# Reading a binder interface, edit by edit

How can a small helical protein grip a surface where greasy side chains, aromatic rings and polar groups lie side by side? Covering the nonpolar parts is generally rewarded, but burying a polar group without a partner has a cost. A 94-residue minibinder faces this problem on the Activator of Hsp90 ATPase homologue 1/2-like C-terminal domain-containing protein from Chitinophaga parva.

Target sequence: MTMEVFSLQKRIAINASPAVIWEALTVPAVMQRWIVDVPVQIIITPRCGGQLQFSGDLHGIPFNNHGEILHWKPEQFVQYTYWSSLSQQADVPEHYARISFRLDEPGHLHFAQENILTAPTYHHFNYYWNTALGLIKKVCEEPVQ

Starting binder: GPLFDDRLLDFFPDAKEPIRVTFRAAKRAYEILQKSGDPEDREEGERLAERFIAAVEELQENQDDGRKAASLSQVVFAYAMRLVRLAEKDLAAQ

Predicted structure:
């Protein structure tokens, strides 16, 4: 019996400043434009140890997801734990993924998600983040409104 | 035709592997629930499966709308996981 743990790594070119990309990743009003197509209540306490919470109703499915910020370096790096009520996994620290965004490379965004515990979850997030990173790129590259 | 028609997967060329894995997991779970001796599990299995398939069909129709695709992929996943968990509980209870 094999106990596999999966991870995702993705890199996308974004023609925008680190400040613009950071805003898209961390400011709730901008995050609304790429996470999902329904209103999401977003709580982000912008510091190491800060709380993350995402809640709402996804086409008839209530969700309540949460995390804790592990690293917060404005315009450079953010990492947080992440648990989703949609996963059907028990809400215990051993089941929390770690999501990170890194802006060290000019004109690029690096994404990682670690501690993915099942193949279906891995394939789902692989699909979701391909889509979501494209939306983040689009939001960041749009003219200022 | 059958509720879990594999030809639905032909409409997802860009997402073939991720959607295919999820679809097959949901199908297996549904088949377990159809054979359950527990009528509540059979009924709930049917309800979840219908919603899962509706979400897959809606994702097909909206693949070019990124926000909708992001949302619908999560709906597909959520219903798949509910089916899988119900089937696991049903088998354990036998």
């Amino acid at each position: 019996m094999t106990m596999e743990v999966f991870s995702l790594q993705k890199r996308i070119a974004i023609n925008a400043s680190p400040a613009v990309i950071w805003e898209a990743l961390t400011v709730p009003a901008v995050m609304q434009r790429w996470i999902v197509d329904v209103p999401v209540q977003i709580i982000i306490t912008p510091r190491c140890g800060g709380q993350l919470q995402f809640s709402g109703d996804l086409h008839g499915i209530p969700f309540n997801n949460h995390g804790e910020i592990l690293h917060w370096k404005p315009e450079q790096f953010v990492q947080y734990t992440y648990w989703s009520s949609l996963s059907q996994q028990a809400d215990v620290p051993e089941h929390y993924a770690r999501i990170s965004f890194r802006l060290d490379e000019p004109g690029h965004l690096h994404f990682a998600q670690e501690n993915i515990l099942t193949a279906p979850t891995y394939h789902h997030f692989n699909y979701y983040w391909n889509t979501a990173l494209g939306l983040i790129k689009k939001v960041c590259e749009e003219p200022v409104q | 035709g059958p509720l879990f028609d594999d030809r639905l997967l032909d409409f997802f060329p860009d997402a073939k592997e991720p959607i295919r894995v999820t679809f097959r997991a949901a199908k297996r779970a549904y088949e377990i629930l159809q054979k359950s001796g527990d009528p509540e599990d059979r009924e709930e299995g049917e309800r979840l499966a219908e919603r899962f398939i509706a979400a897959v069909e809606e994702l097909q129709e909206n693949q070019d709308d990124g926000r909708k695709a992001a949302s619908l992929s999560q709906v597909v996943f959520a219903y798949a996981m509910r089916l899988v968990r119900l089937a696991e509980k049903d088998l354990a209870a036998q």

All structures and binding effects here are computational predictions, not experimental measurements. Each variant is made from, and compared with, the parent sequence, meaning the best design so far. Edited positions always belong to the binder.

## 1. A70F/R85E

In helix 4, the binder's A70 rests on target Y128 and its R85 on target Q88. Assume A70F/R85E is introduced. Is binding predicted to drop?

Result: Yes, it is predicted to drop sharply. F70 additionally reaches target T131, A132 and L135, and E85 stays against Q88, but binder F77 loses target S87 and binder A78 loses target I61. The bulky ring may shift the helix, though the charge reversal could also contribute.

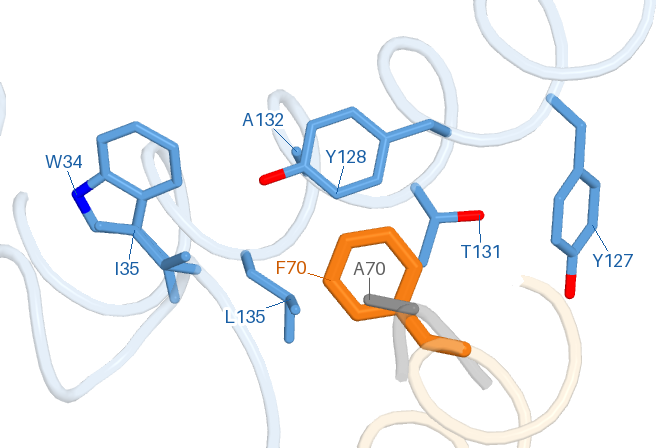
A70F near target Y128, T131, A132 and L135, with the old side chain gray, the new one orange and target residues blue. Here and below, any dashes link polar atoms that lie close in one sampled model; the text follows the consensus of the predictions, so the two can differ.

## 2. S71W/S73M

Also in helix 4, S71 touches target V36 and hydrogen-bonds to both the backbone and side chain of target D37. S73 lies against target Y127. Would S71W/S73M mature affinity?

Result: No, predicted affinity erodes badly. M73 keeps Y127 and W71 extends to target L58 and H59, but the bond to the D37 backbone disappears, as do contacts farther along the helix. Tryptophan may be too large for a spot that serine fits closely.

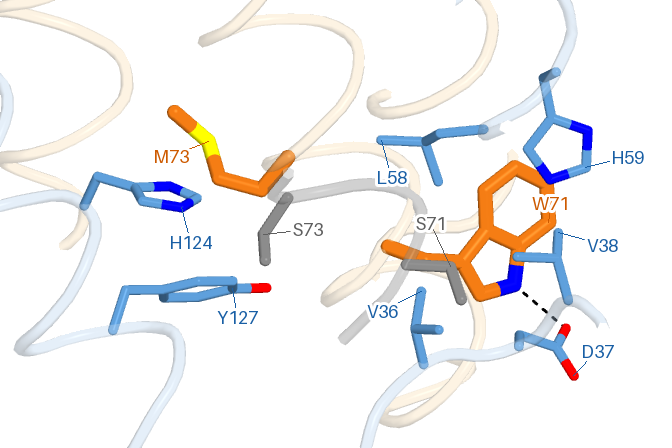
S71W/S73M with target V36, D37, L58, H59 and Y127.

## 3. F77Q

The ring of F77, in helix 4, sits against target S87, T121 and H124. If we introduce F77Q, should we expect the binder to improve?

Result: No, expect a decline. Q77 retains only H124, and binder A78, M81 and R85 each lose a contact. A flexible amide probably cannot fill this recess as a flat ring does.

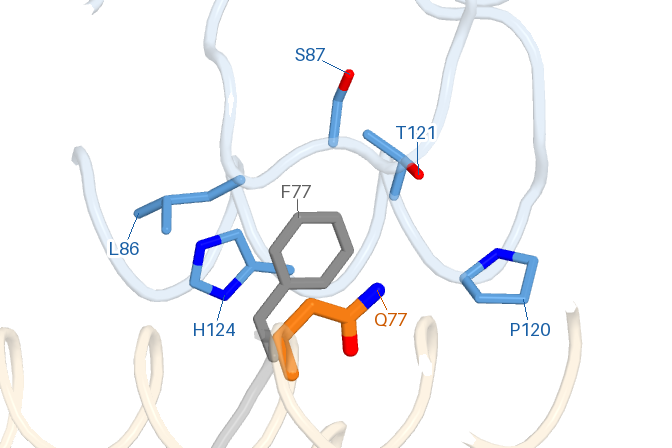
F77Q with target S87, T121 and H124.

## 4. A15L/S73G

A15, in a binder loop, and S73 both touch target Y127. Is A15L/S73G likely to strengthen binding?

Result: No, the prediction is neutral, so the parent sequence stays. L15 finds no lasting partner, and G73 only grazes target H124 and Y127. Neither original contact appears essential.

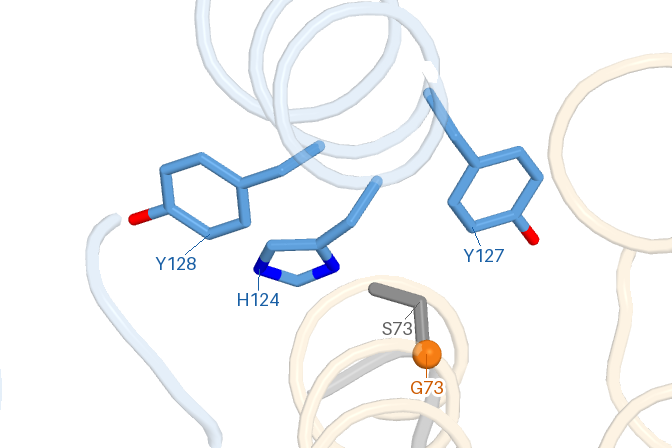
S73G with target H124, Y127 and Y128.

## 5. A70I

The methyl group of A70 meets target Y128. How does A70I change affinity?

Result: Predicted affinity is about unchanged, and the edit is not kept. I70 adds target T131, while binder Q74 picks up target L58. There seems to be room for a branched side chain, but little reward for it.

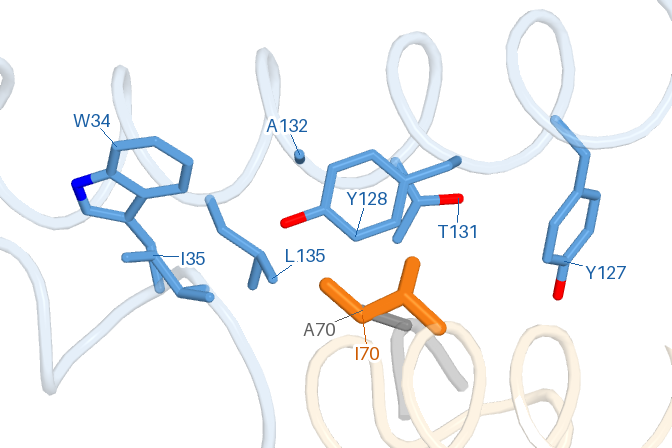
A70I with target Y128 and T131.

## 6. R67L

R67, in helix 4, hydrogen-bonds to the backbone of target Q32 and V36 and lies against target D37 and L135. What is R67L likely to do to binding?

Result: It is predicted to enhance it, and R67L joins the parent sequence. The hydrogen bonds go, but leucine nestles among target W34, V36, D37 and L135, and binder A70 gains target T131. Covering this largely nonpolar patch is probably worth more than bonds that arginine could also make with water.

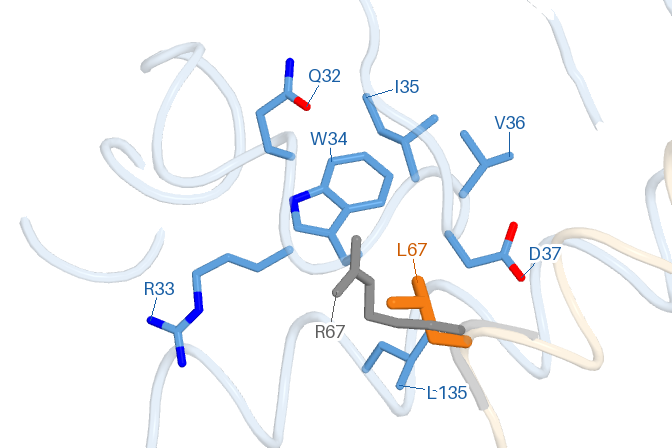
R67L with target Q32, W34, V36, D37 and L135.

## 7. Q74D/F77M

Q74, in helix 4, touches target H124 and Y128, while F77 meets target S87, T121 and H124. Suppose we make Q74D/F77M. Is binding predicted to drop?

Result: Yes, steeply. D74 gains a hydrogen bond to H124 and a contact with target L58, while M77 trades S87 and T121 for target P120. Losing the ring probably hurts, as in variant 3, and partly burying a carboxylate may add to the cost.

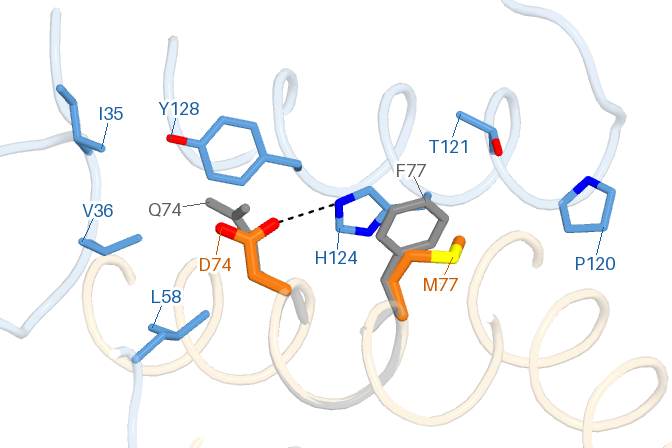
Q74D/F77M with target L58, P120, T121, H124 and Y128.

## 8. T22S/L59F

T22 in helix 2 only brushes target P120, and L59 in helix 3 only brushes target Y127. Would T22S/L59F count as affinity-maturing?

Result: No, computed affinity stays flat, and neither edit is kept. S22 has no stable contact, while F59 and binder K16 now meet Y127 and binder E17 meets target H123. Binder F77 loses target S87, perhaps offsetting these gains at the rim.

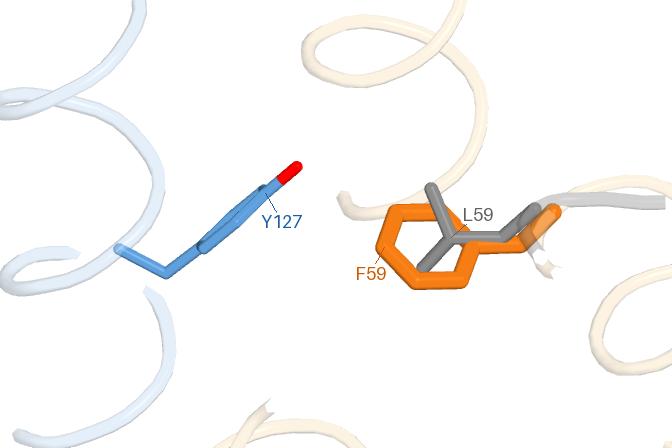
L59F beside target Y127.

## 9. A69G/S73Q

In helix 4, A69 grazes target Y127 and S73 rests on it. Should we expect A69G/S73Q to improve the binder?

Result: No, a decline is expected. G69 still grazes Y127, and Q73 even adds a hydrogen bond to target H124, so the contacts do not explain the loss. Glycine's tendency to destabilize helices is one possibility, although it was tolerated at position 73.

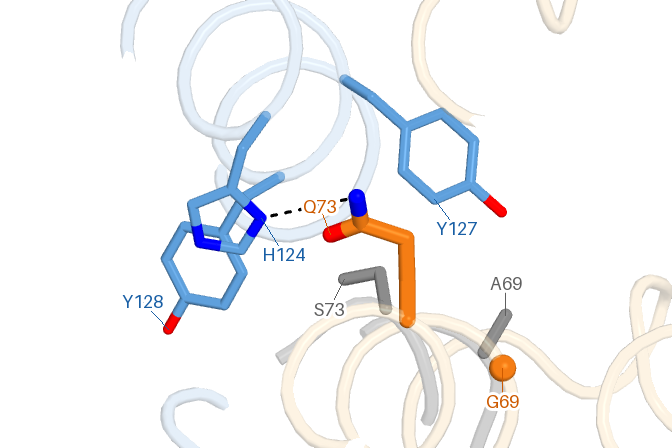
A69G/S73Q with target H124, Y127 and Y128.

## 10. A70F/V75Y

A70 now touches target Y128 and T131. V75, in helix 4, sits against target L58, H59 and I61. Is A70F/V75Y likely to strengthen binding?

Result: No, it is predicted to weaken it greatly. F70 again reaches target A132 and L135, and Y75 bonds to the H59 backbone but leaves L58. Binder L67 loses target W34 and L135, suggesting that the new bulk displaces it. Both variants containing A70F fare poorly, though neither isolates it.

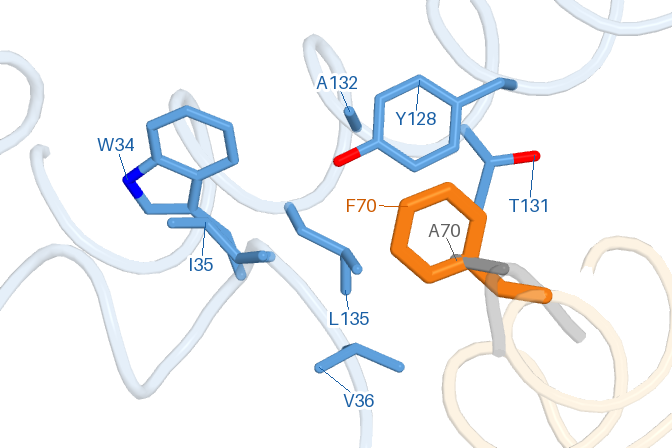
A70F with target W34, Y128, T131, A132 and L135.

## 11. G66P/F77W

G66, in helix 4, lightly skims target T131 and L135, and F77 contacts target S87, T121 and H124. How does G66P/F77W change affinity?

Result: The prediction barely moves, so the parent sequence stands. P66 settles on L135. W77 keeps the old contacts, adds target L86 and F125 and hydrogen-bonds to T121, while binder A78 loses target I61. The recess seems to accept a larger ring without favoring it.

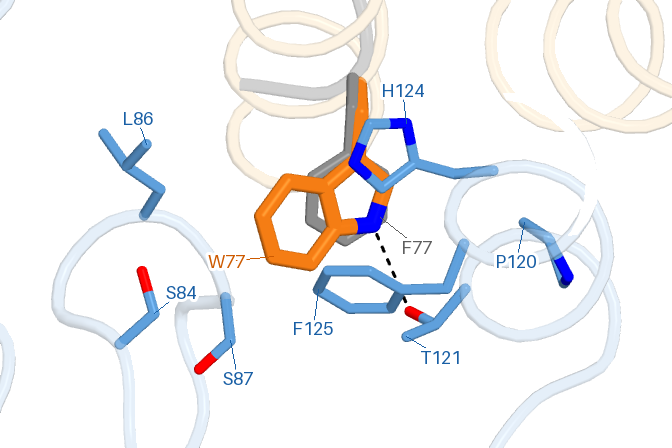
F77W with target L86, S87, T121, H124 and F125.

## 12. G1M/S73A

G1, at the binder's amino terminus, has no regular target partner, and S73 touches target Y127. What is G1M/S73A likely to do to binding?

Result: It is predicted to diminish it. M1 remains unengaged and A73 keeps Y127, so the contacts offer no explanation. Losing the hydroxyl is an unconvincing cause, since the variant with S73G held level.

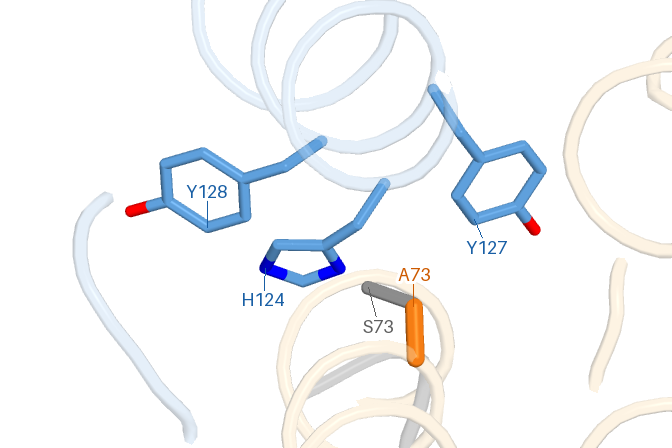
S73A with target H124, Y127 and Y128.

## 13. V21L/L67E

V21, in helix 2, touches target P120 and H123, and L67 covers target W34, V36, D37 and L135. Assume V21L/L67E is introduced. Is binding predicted to drop?

Result: Yes, by a wide margin. L21 keeps only H123, and E67 only L135. Glutamate probably suits the nonpolar patch poorly and may be repelled by D37, although V21L could share the blame.

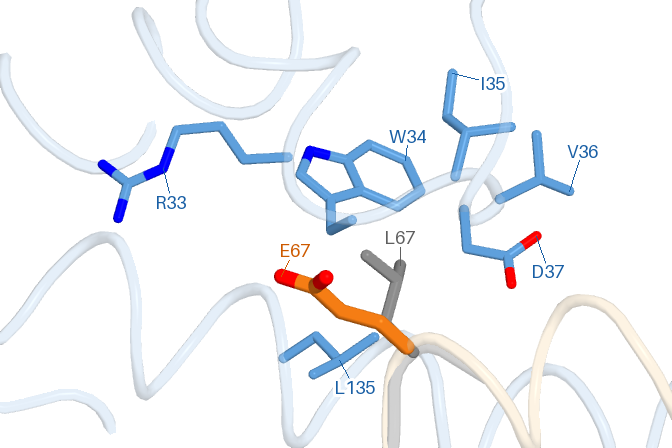
L67E with target W34, V36, D37 and L135.

## 14. P18F/K68R

P18, in helix 2, lies on target H123 and Y127, while K68, in helix 4, hardly reaches target D37. Would P18F/K68R mature affinity?

Result: Yes, predicted affinity rises, and both edits enter the parent sequence. F18 spans target H123, H124 and Y127, R68 forms a salt bridge with D37, and binder E17 gains H123. Ring-against-ring packing and charge pairing are both plausible causes, and this variant cannot separate them.

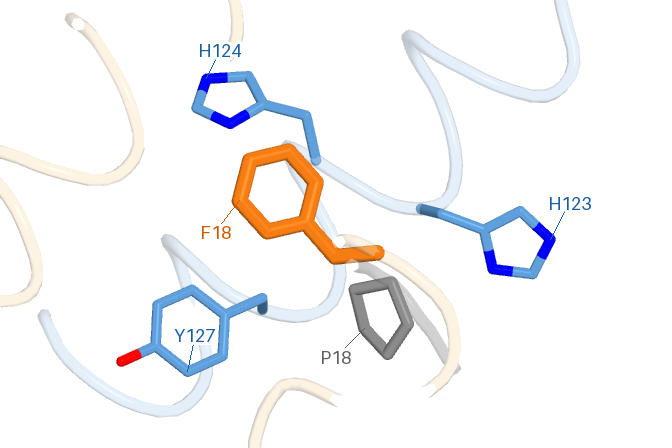
P18F with target H123, H124 and Y127.

## 15. F77W/Q94R

F77 still meets target S87, T121 and H124, while Q94, at the binder's tail, has no consistent contact. With F77W/Q94R, should we expect improvement?

Result: No meaningful change is expected, and the edits are dropped. R94 stays free. W77 again adds target L86 and F125 and bonds to T121, but binder V75 and A78 both lose target I61. The larger ring may gain at its neighbors' expense.

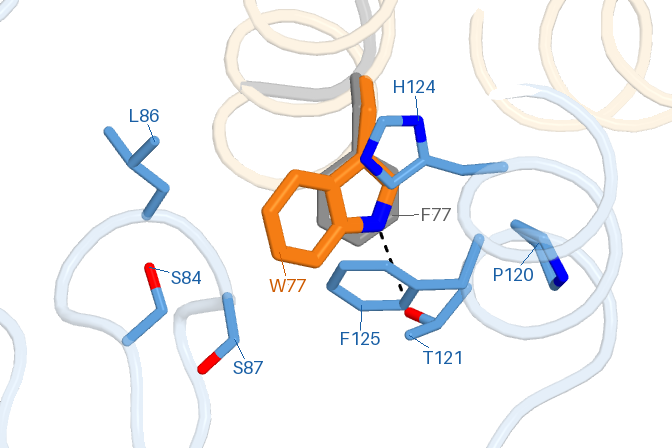
F77W with target L86, S87, T121, H124 and F125.

## 16. R51K

R51, in helix 3, makes no sustained contact with the target. Is R51K likely to strengthen binding?

Result: No, it is predicted to be neutral and is not kept. K51 is equally uninvolved, so this charge-preserving swap probably goes unnoticed by the target.

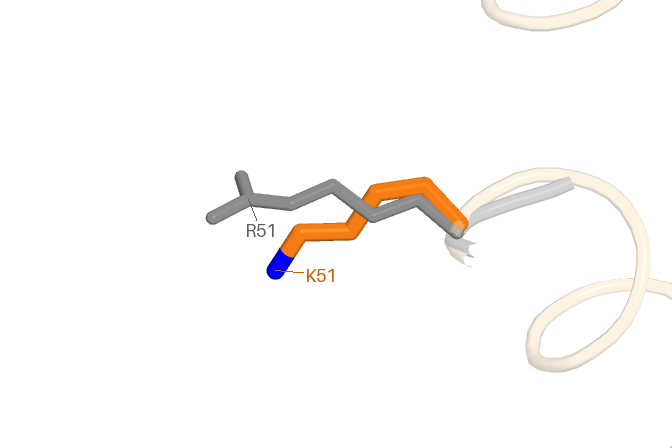
R51K, with no target residue close enough to be drawn.

## 17. R85S

R85, in helix 4, leans on target Q88. How does R85S change affinity?

Result: Computed affinity stays about level, and the parent sequence is retained. S85 still touches Q88, suggesting that this edge position needs neither length nor positive charge.

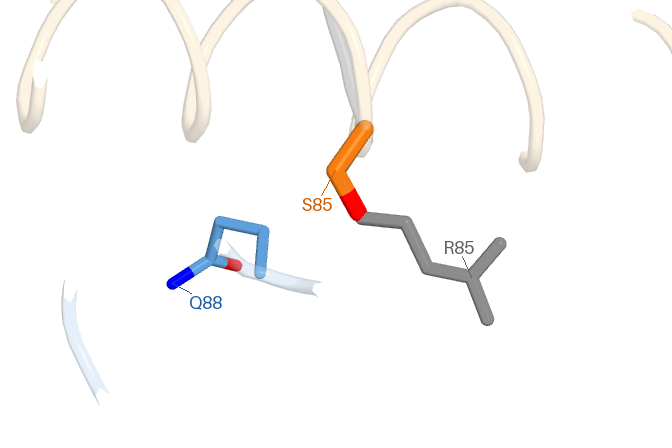
R85S beside target Q88.

## What this target wants

The best design is variant 14, which carries P18F/R67L/K68R. It is predicted to bind far better than the starting design, and its interface is modelled with confidence.

Final binder: GPLFDDRLLDFFPDAKEFIRVTFRAAKRAYEILQKSGDPEDREEGERLAERFIAAVEELQENQDDGLRAASLSQVVFAYAMRLVRLAEKDLAAQ

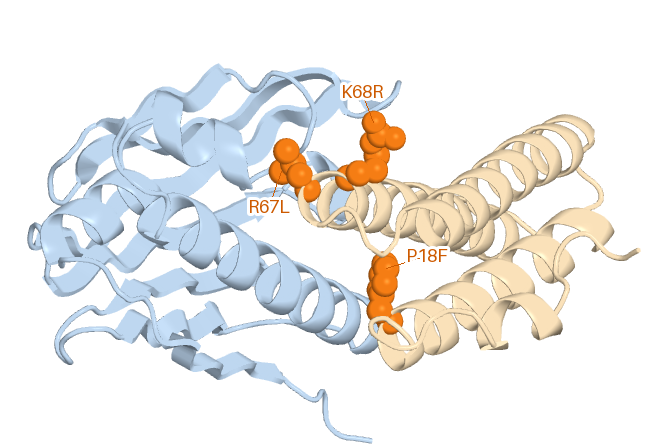
The final complex, with the target pale blue, the binder pale orange and side chains that differ from the start as orange spheres.

Helix 4 carries most of the interface. The predictions favor leucine at binder position 67, covering target W34, V36 and L135, and an aromatic ring at 77 against target S87, T121 and H124, where phenylalanine suffices. They also favor, as a pair, phenylalanine at 18 against target H123, H124 and Y127 and arginine at 68 opposite target D37.

Along the helix, the favored design keeps modest side chains: binder S71 bonding to target D37, neutral Q74 against target H124 and Y128, and A70, V75 and A78 as compact packing surfaces. Binder positions 51 and 85 tolerate lysine and serine, respectively.

The predictions argue against giving up the ring at 77. On the weaker evidence of paired edits, they also discourage large aromatics at 70, 71 and 75 and acids at 67 and 74. Extra contacts and hydrogen bonds often bring no predicted gain, so judge each edit by what it covers and by what its neighbors lose.